# Fitting an antibody to pea TIC22

An arginine stood out from a helix of the target, with a tryptophan and a tyrosine from the antibody resting against it and an aspartate meeting its charge. Beside it lay a hydrophobic patch bordered by polar loops. The target was the chloroplast protein TIC22 from pea (Pisum sativum), and the binder was an antibody Fv, a pair of heavy-chain and light-chain variable domains.

Target sequence: ATLTPNHVAKSLAGTSVYTVSNSDNEFVLMSDAEGAKSIGLLCFRQEDAEAFLAQVRSRKKEFRGGAKVVPITLDQVYMLKVEGIAFRFLPDPVQIKNALELRAANRGSFDGVPVFQSDLLVVKKKNKRYCPVYFSKEDLEYELSKVSRSSKGVGVSQHIMVGSFEDVLKKMELSEKSSGWEDLVFIPPGKKHSQHMQEVIA

Starting antibody: VH: EVQLVQSGAEVKKPGESLKISCKGSGYSFTGYWLGWVRQMPGKGLDWIGIIYPGDSDTRYSPSFQGQVTMSVDKSITTAYLQWNSLKASDTAMYYCARLSEYDFYGMDVWGQGTLVTVSS VL: DIQMTQSPSSLSASVGDRVTITCRASQGIGSWLAWYQQKPEKAPKSLIYAASELQSGVPSRFSGSGSGTDFTLTISSLQPEDFATYYCQQYHSYPYTFGQGTKLEIK

Structure prediction before any mutation:
């Protein structure tokens, strides 16, 4: 049996992204690049969502002034995706730069939302083992410096793997129980994994 | 297929009026901002302004305010850029381009350009 | 108005080279920067939107990065068809201003 949607959603709890809603709390949707379907924009940075809101308001001022930026957690986004709503992520550009730097110099663009992981980090709580996956390379480097006794987090980057959040989710959805994919937990930007685990598991 | 097709090249004298066109097809013309961009010979791209065909809301770059007029005829899905009195310095290539919905993808479709030559 | 300054104004490079072009905004624009390619006598073509997102159909050797005021366009392995002039444009605040352009010549 594959992992359930509730299990995948739980692994995403606590991470906020930002979208624009109208005054009725409905997502503002836009056409995708080809114009084929409607998608909701999800920004990892609030300032990007605020700039997008300014464009929405410039188009919608004749209808109402009630559009706003709202936070939504990735677990909520995932459950809406399961219900059939299409979303597009706008990643944090700092993390895109981090992802590009970790790849070979002759590779081109990075597709998707970067996530970072190290096999040197495992968190145990209540007799369960968790493998933390970070949206911020800097947060991962901080945690690695504590484990490797390195005084320089940048010096441990050879232990950092980068991937696409979208690819990781797809693999989790297709994976069997006891494959190891059930042990992933996503760490919000700016939180330590020990703090996050207390907030999510408790 | 989304397309913007512009009117043909123009040769004019200083003081003459001119109206060039940009016809949109393959999309909801009234639902997207349409921008105009000038490129003087051998020079870079200058933002002229944008117009929203749905209500004719216009926004000009300050350097073009009062120098040109943007307008639309939504019944034929056509936008216009107009001069009342051309100057030699108006010699340039003029492009129209569509901004994507809420501008997210930037200027995603461009017209082929209209060369305007103003010389005595 | 937000001024956009590109560097360098021109450069020459060989096929296979890694090329980087920079763009600086006079004030913060978040991620709302686009890159365009223009070949001689052709209309500009959209390459990058939202600072780092590749436009549909654009080869993956092109990449963008940066936020706030400092942005880069990188071509990881230059191809003969990449001879062109490259422009950045901010679309954070009207008017949506362009950089002055960077002419890339291939030897």
């Amino acid at each position: 049996a594959t992992l359930t949607p509730n299990h995948v959603a739980k692994s995403l709890a606590g991470t906020s992204v930002y979208t624009v809603s109208n005054s009725d709390n409905e997502f503002v949707l836009m056409s995708d690049a080809e114009g084929a379907k409607s998608i909701g924009l999800l920004c990892f940075r609030q300032e990007d969502a605020e700039a997008f809101l300014a464009q929405v308001r410039s188009r919608k001022k004749e209808f109402r002034g009630g559009a706003k930026v709202v936070p939504i957690t990735l677990d909520q986004v995932y459950m809406l995706k399961v219900e059939g709503i299409a979303f597009r992520f706008l990643p944090d550009p700092v993390q895109i730069k981090n992802a590009l730097e970790l790849r070979a110099a002759n590779r081109g663009s990075f597709d998707g939302v970067p996530v970072f992981q190290s096999d040197l980090l495992v968190v145990k709580k209540k007799n369960k083992r968790y493998c933390p996956v970070y949206f911020s390379k800097e947060d991962l480097e901080y945690e690695l410096s504590k484990v490797s006794r390195s005084s320089k987090g940048v010096g441990v980057s050879q232990h950092i793997m980068v991937g696409s959040f979208e690819d990781v989710l797809k693999k989790m959805e297709l994976s069997e129980k006891s494959s190891g994919w059930e042990d992933l937990v996503f760490i919000p930007p700016g939180k330590k994994h020990s703090q996050h685990m207390q907030e999510v598991i408790a | 297929e989304v397309q913007l097709v512009q009117s043909g090249a123009e040769v004019k004298k200083p003081g003459e009026s001119l109206k060039i066109s940009c016809k949109g097809s393959g999309y909801s013309f009234t639902g997207y901002w349409l921008g105009w961009v000038r490129q003087m010979p051998g020079k870079g791209l200058d933002w002229i302004g944008i117009i929203y065909p749905g209500d004719s809301d216009t926004r000009y770059s300050p350097s073009f305010q009062g120098q040109v007029t943007m307008s639309v005829d939504k019944s034929i899905t056509t936008a216009y850029l107009q001069w009342n009195s051309l100057k030699a310095s108006d010699t340039a290539m003029y492009y129209c381009a569509r901004l994507s919905e809420y501008d997210f993808y930037g200027m995603d479709v461009w017209g082929q350009g209209t060369l305007v030559t103003v010389s005595s | 108005d937000i001024q956009m300054t590109q560097s360098p104004s021109s450069l020459s490079a060989s096929v296979g080279d890694r090329v980087t072009i920079t763009c600086r905004a006079s004030q913060g624009i978040g991620s709302w920067l686009a890159w365009y390619q223009q070949k001689p006598e052709k209309a500009p073509k959209s390459l990058i939107y939202a600072a780092s997102e590749l436009q549909s159909g654009v080869p993956s050797r092109f990449s963008g990065s940066g936020s706030g005021t400092d942005f880069t366009l990188t071509i990881s392995s230059l191809q003969p068809e990449d001879f062109a002039t490259y422009y950045c444009q901010q679309y954070h605040s009207y008017p949506y201003t362009f950089g002055q352009g960077t002419k890339l010549e291939i030897k």

All structures here were computed, and the effect of each swap was inferred from those predictions rather than measured. Residues are numbered sequentially along each chain, not by an antibody convention. Each mutant was built on and compared with the baseline, the best design up to that point.

## The light-chain loops

The first mutant, light-chain Ser52Tyr, was predicted to bind about as tightly as the baseline. In CDR-L2, the serine had rested against the target's Ile96. The tyrosine kept that contact, spread over the target's Leu90, Pro91 and Pro93, and hydrogen-bonded to the Pro91 backbone. Losses elsewhere may have offset this, including the contact between light-chain Trp32 and the target's Leu90. The swap was not kept.

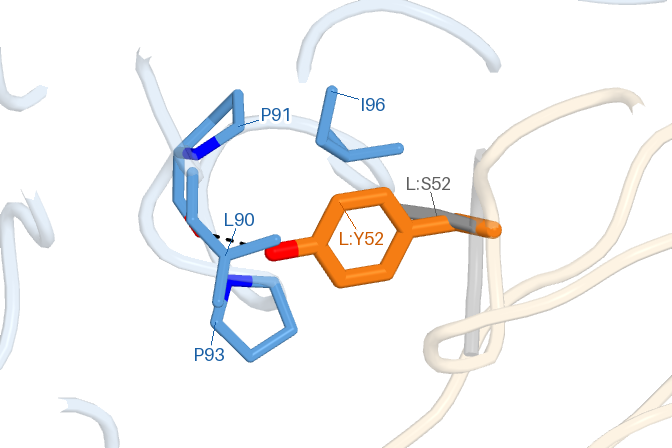
Light-chain Ser52Tyr, with the old side chain in gray, the new one in orange, and the target's Leu90, Pro91, Pro93 and Ile96 in blue. Dashes in these pictures mark polar contacts in a single prediction; the description keeps to bonds found in a majority of the models.

Light-chain Trp32Met was expected to weaken the complex greatly. This CDR-L1 tryptophan had lain across the target's Asp48, Ala51, Phe52 and Leu90, and with methionine the antibody could not be placed reliably. A thin, flexible side chain probably could not replace a broad ring against the helix. The tryptophan stayed.

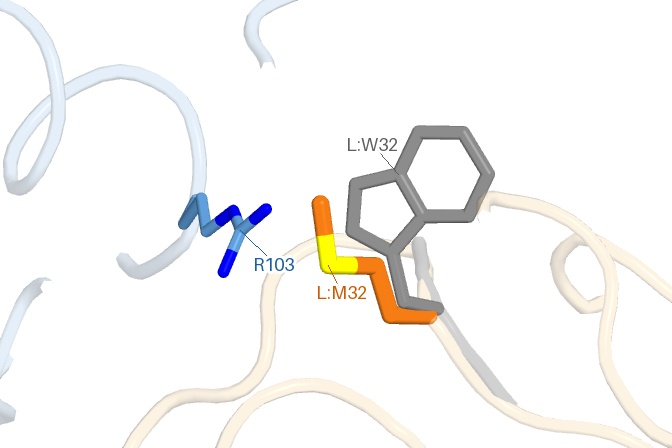
Light-chain Trp32Met with the target's Arg103, the baseline overlaid on the mutant.

Introduced into the baseline, light-chain Glu53Ser produced a predicted gain in binding. The CDR-L2 glutamate had formed a salt bridge with the target's Arg88 and touched its Pro91. Serine simply hydrogen-bonded to Arg88, while heavy-chain Glu101 gained a salt bridge with the target's Lys60. Stripping water from a carboxylate is costly, so a small neutral partner may have suited Arg88 better. This mutant became the baseline.

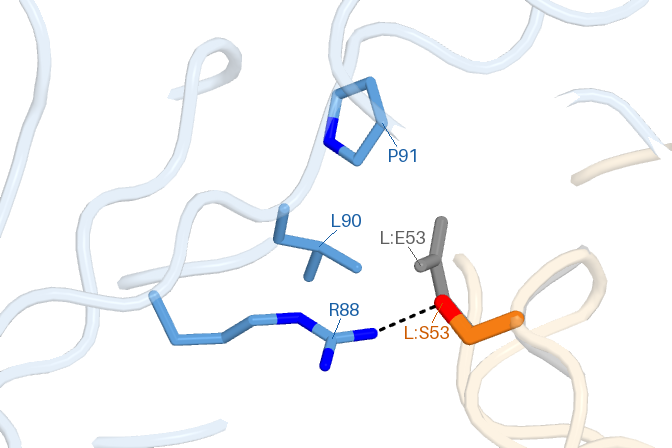
Light-chain Glu53Ser with the target's Arg88, Leu90 and Pro91.

Carrying light-chain Trp32Tyr, Tyr91His and His92Asn, the binder formed a far weaker modelled interaction than the baseline. Trp32 had covered the target's Ala51 and Phe52, while in CDR-L3, Tyr91 had grazed the target's Gln55 and the His92 backbone had hydrogen-bonded to it. The mutant docked differently, with Tyr32 just brushing the target's Arg129 and neither new CDR-L3 residue in lasting contact. Losing the tryptophan was a plausible cause, though not an isolated one. All three swaps were dropped.

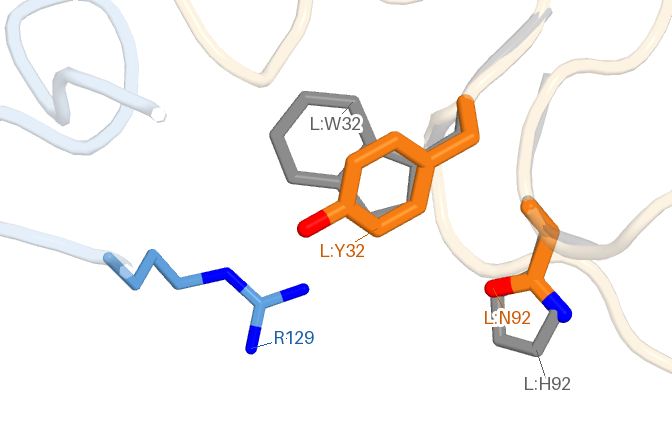
Light-chain Trp32Tyr and His92Asn with the target's Arg129, the baseline overlaid on the mutant.

The mutant pairing heavy-chain Glu101Ser with light-chain Trp32Tyr was predicted to bind far less tightly. In CDR-H3, Glu101 had leaned on the target's Met30, hydrogen-bonded to its Ser31 and paired with its Lys60. Without that glutamate and the tryptophan, no dependable arrangement emerged. Either swap could have been responsible, and neither was kept.

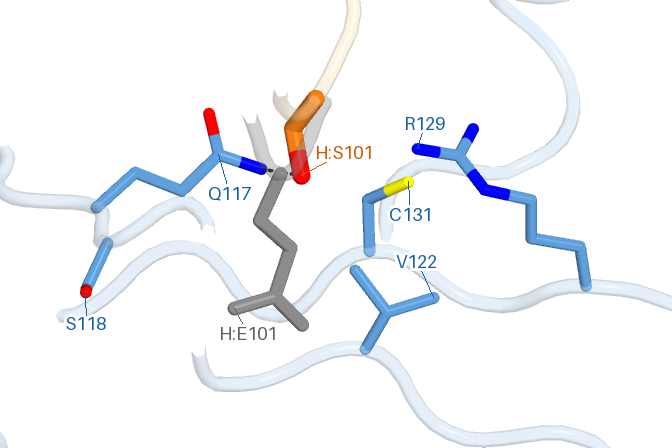
Heavy-chain Glu101Ser with the target's Gln117, Ser118, Val122, Arg129 and Cys131, the baseline overlaid on the mutant.

Light-chain Ala50Tyr, Ser52Tyr and His92Asn together were expected to strengthen the complex. Ala50 had scarcely reached the target's Leu90, whereas Tyr50 lay against it and hydrogen-bonded to the target's Asp48. Tyr52 covered the target's Pro91, Pro93 and Ile96 and again bonded to the Pro91 backbone. Asn92 gave up the backbone bond to the target's Gln55. Tyrosine rings suit leucine and proline surfaces, so wider coverage may have helped, although Ser52Tyr alone had made little difference earlier. All three swaps entered the baseline.

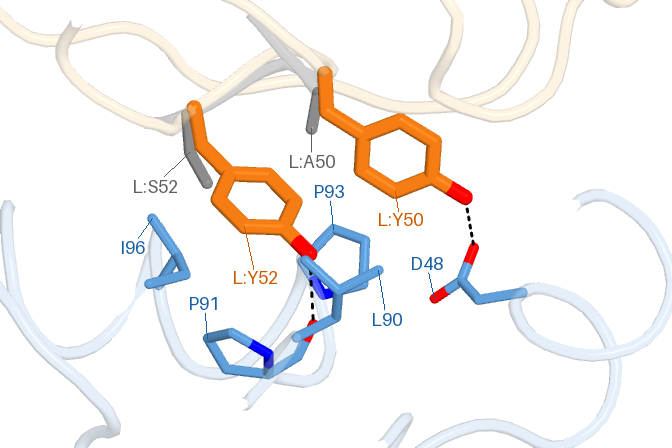
Light-chain Ser52Tyr and Ala50Tyr with the target's Asp48, Leu90, Pro91, Pro93 and Ile96.

## The heavy-chain loops and the charged rim

Heavy-chain Gly31Lys, Arg59Thr and Ser100Arg produced a large loss in predicted binding. Positions 31 in CDR-H1 and 59 in CDR-H2 had no stable target contact before or after. Ser100 in CDR-H3 had none either, but arginine reached the target's Asp32 and Ala33 and hydrogen-bonded to their backbones. Those added bonds did not explain the loss, though a bulky cation may have sat poorly in this loop. The baseline stood.

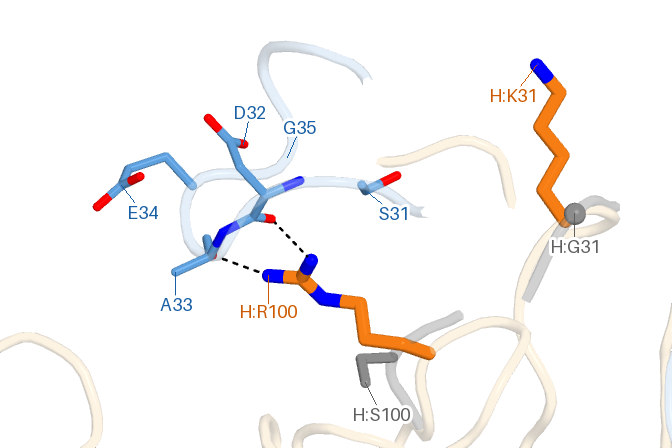
Heavy-chain Ser100Arg and Gly31Lys with the target's Ser31, Asp32, Ala33, Glu34 and Gly35.

With heavy-chain Gly31Lys, Arg59Thr and Asp103Glu, the computed interaction was weaker than the baseline's. The first two positions again stayed out of steady contact. In CDR-H3, Asp103 had both a salt bridge to the target's Arg59 and a hydrogen bond to its Gln55, and glutamate retained only the bridge. The charge at this position was unchanged, so the extra length may have spoiled the fit. This mutant was set aside.

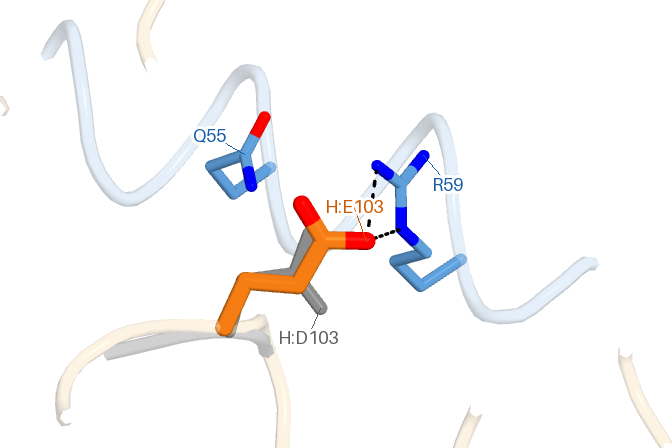
Heavy-chain Asp103Glu with the target's Gln55 and Arg59.

The mutant combining heavy-chain Gly31Lys and Arg59Thr with light-chain Ser53Glu was predicted to bind slightly less tightly. The heavy-chain pair still made no lasting contact, and glutamate restored the salt bridge to the target's Arg88 in place of serine's hydrogen bond. The small decline agreed with the earlier preference for serine, and the baseline was retained.

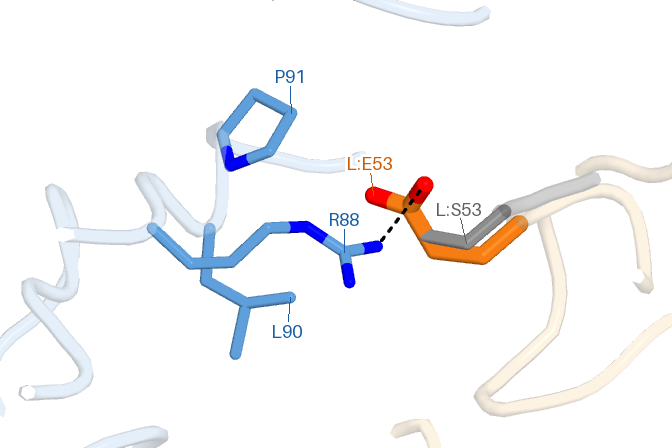
Light-chain Ser53Glu with the target's Arg88, Leu90 and Pro91.

Heavy-chain Gly31Lys, Arg59Thr and Ser100Gly, together with light-chain Ser31Thr, were expected to strengthen the complex slightly. None of these heavy-chain positions held a steady contact before or after. In CDR-L1, serine had only skimmed the target's Arg45, Asp48 and Pro93, whereas threonine, with its extra methyl group, settled on Pro93. Heavy-chain Phe104 gained contact with the target's Arg88, and light-chain Tyr50 let go of the target's Asp48. Closer packing or a more pliable CDR-H3 might have helped, but no single swap could be credited. All four were carried forward.

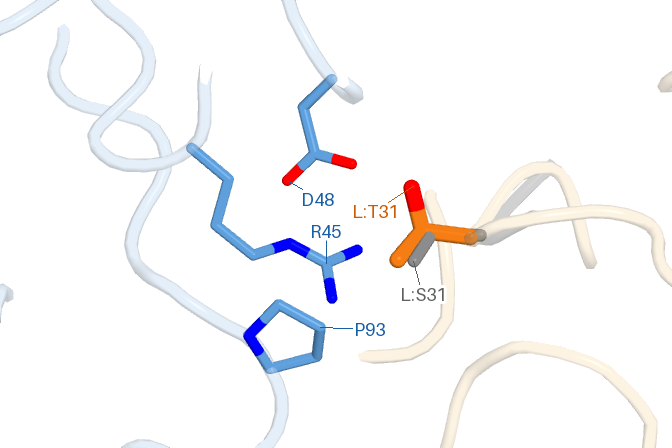
Light-chain Ser31Thr with the target's Arg45, Asp48 and Pro93.

Introduced into this baseline, heavy-chain Asp103Trp produced a large predicted loss in binding. Tryptophan lay against the target's Gln55 and Arg59 but could not replace the aspartate's salt bridge to that arginine. Light-chain Tyr94 and Tyr96 also lost their hydrogen bonds to it, although the CDR-H3 backbone made new ones. Together with the glutamate mutant, this suggested that both negative charge and small size mattered. The aspartate stayed.

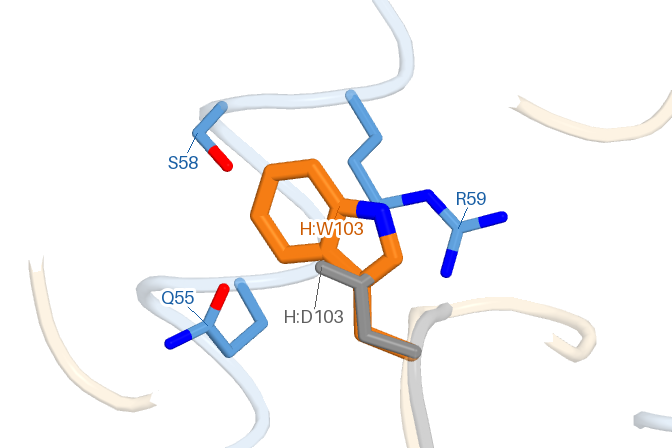
Heavy-chain Asp103Trp with the target's Gln55, Ser58 and Arg59.

## The hydrophobic patch under CDR-H3

Carrying heavy-chain Gly100Ser and Tyr102Phe plus light-chain Gln55His, the binder roughly matched the baseline in modelled binding. Tyr102 had nestled among the target's Val28, Met30, Phe52, Val56, Arg59 and Lys60. Phenylalanine kept most of these neighbours, exchanging Arg59 for Phe63. The other two swapped positions had no steady contact in either form. The baseline did not change.

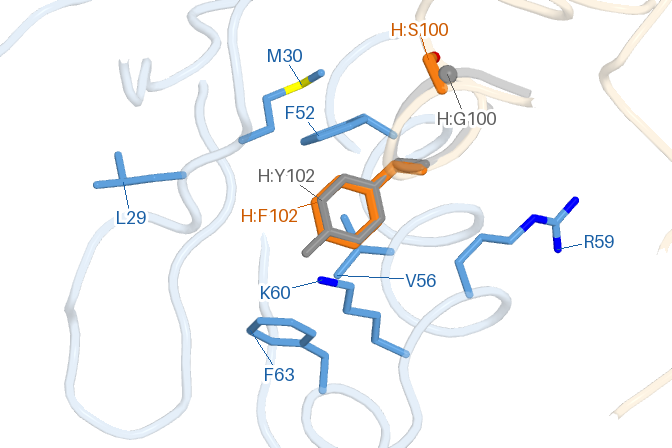
Heavy-chain Tyr102Phe and Gly100Ser with the target's Leu29, Met30, Phe52, Val56, Arg59, Lys60 and Phe63.

Heavy-chain Tyr102Phe alone was expected to leave the strength of the complex about unchanged. Phenylalanine touched the same target residues as tyrosine, which suggested that the ring did the work and the hydroxyl was dispensable. The baseline kept its tyrosine.

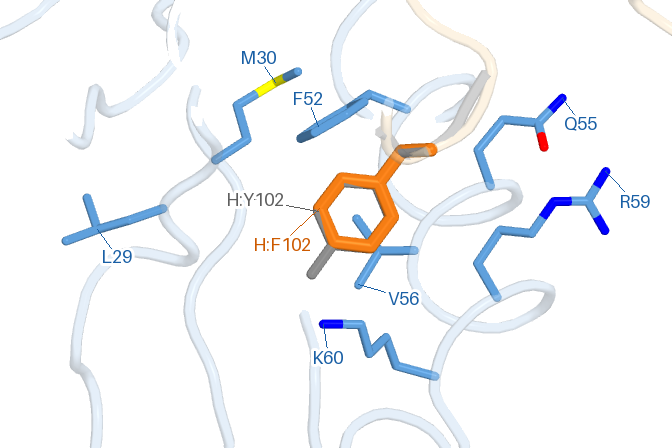
Heavy-chain Tyr102Phe with the target's Leu29, Met30, Phe52, Gln55, Val56, Arg59 and Lys60.

Heavy-chain Tyr102Phe with light-chain Ser56Arg produced essentially no net change in predicted binding. Phenylalanine again occupied the patch. In CDR-L2, serine had hardly reached the target's Glu34, while arginine lay against it and formed a salt bridge. Water competes well for charges at the edge of an interface, which may be why the bridge brought no evident benefit. Neither swap was adopted.

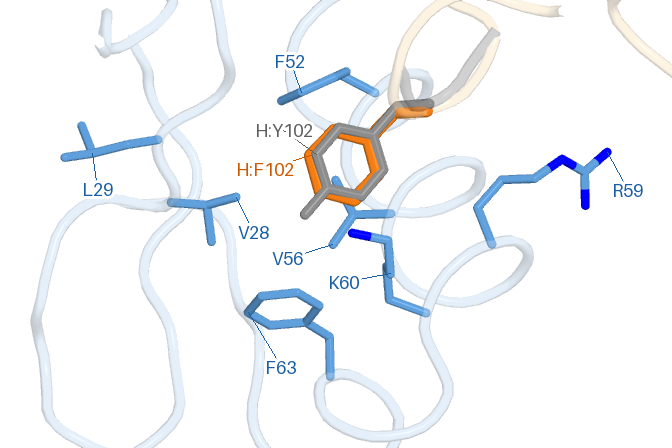
Heavy-chain Tyr102Phe with the target's Val28, Leu29, Phe52, Val56, Arg59, Lys60 and Phe63.

## The whole interface

The best design carried heavy-chain Gly31Lys, Arg59Thr and Ser100Gly, and light-chain Ser31Thr, Ala50Tyr, Ser52Tyr, Glu53Ser and His92Asn. Its interface was modelled with confidence, and it was predicted to bind far better than the starting antibody.

Final sequence: VH: EVQLVQSGAEVKKPGESLKISCKGSGYSFTKYWLGWVRQMPGKGLDWIGIIYPGDSDTTYSPSFQGQVTMSVDKSITTAYLQWNSLKASDTAMYYCARLGEYDFYGMDVWGQGTLVTVSS VL: DIQMTQSPSSLSASVGDRVTITCRASQGIGTWLAWYQQKPEKAPKSLIYYAYSLQSGVPSRFSGSGSGTDFTLTISSLQPEDFATYYCQQYNSYPYTFGQGTKLEIK

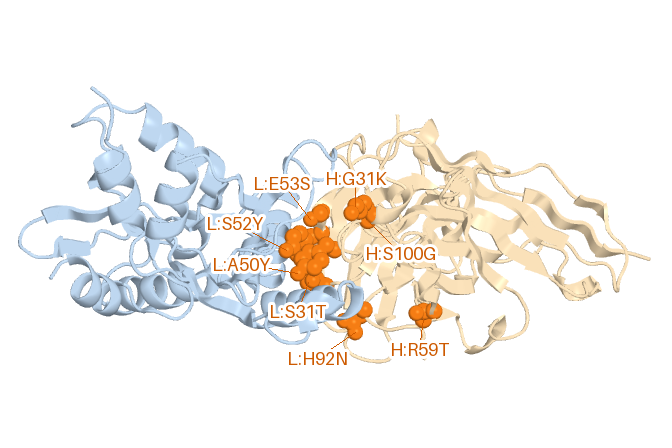
The final complex, with the target in pale blue, the binder in pale orange, and side chains that differ from the start as orange spheres.

The predictions favored aromatic rings over TIC22's hydrophobic surfaces. The clearest case was light-chain Trp32 on the target's Ala51 and Phe52, since every mutant lacking it fared far worse. Heavy-chain position 102 accepted tyrosine or phenylalanine. Light-chain Tyr50 and Tyr52, adopted as part of a group, covered the target's Leu90, Pro91, Pro93 and Ile96. Heavy-chain Glu101, Phe104 and Tyr105 gathered around the target's Met30, though none was tested alone.

Among polar contacts, the predictions favored a short acid at heavy-chain 103 for the target's Arg59, but a neutral serine at light-chain 53 for its Arg88. They argued against a smaller side chain at light-chain 32, a larger one at heavy-chain 103 and, less certainly, arginine at heavy-chain 100, where glycine or serine was tolerated. They also argued against adding a charged side chain merely because it could form a salt bridge.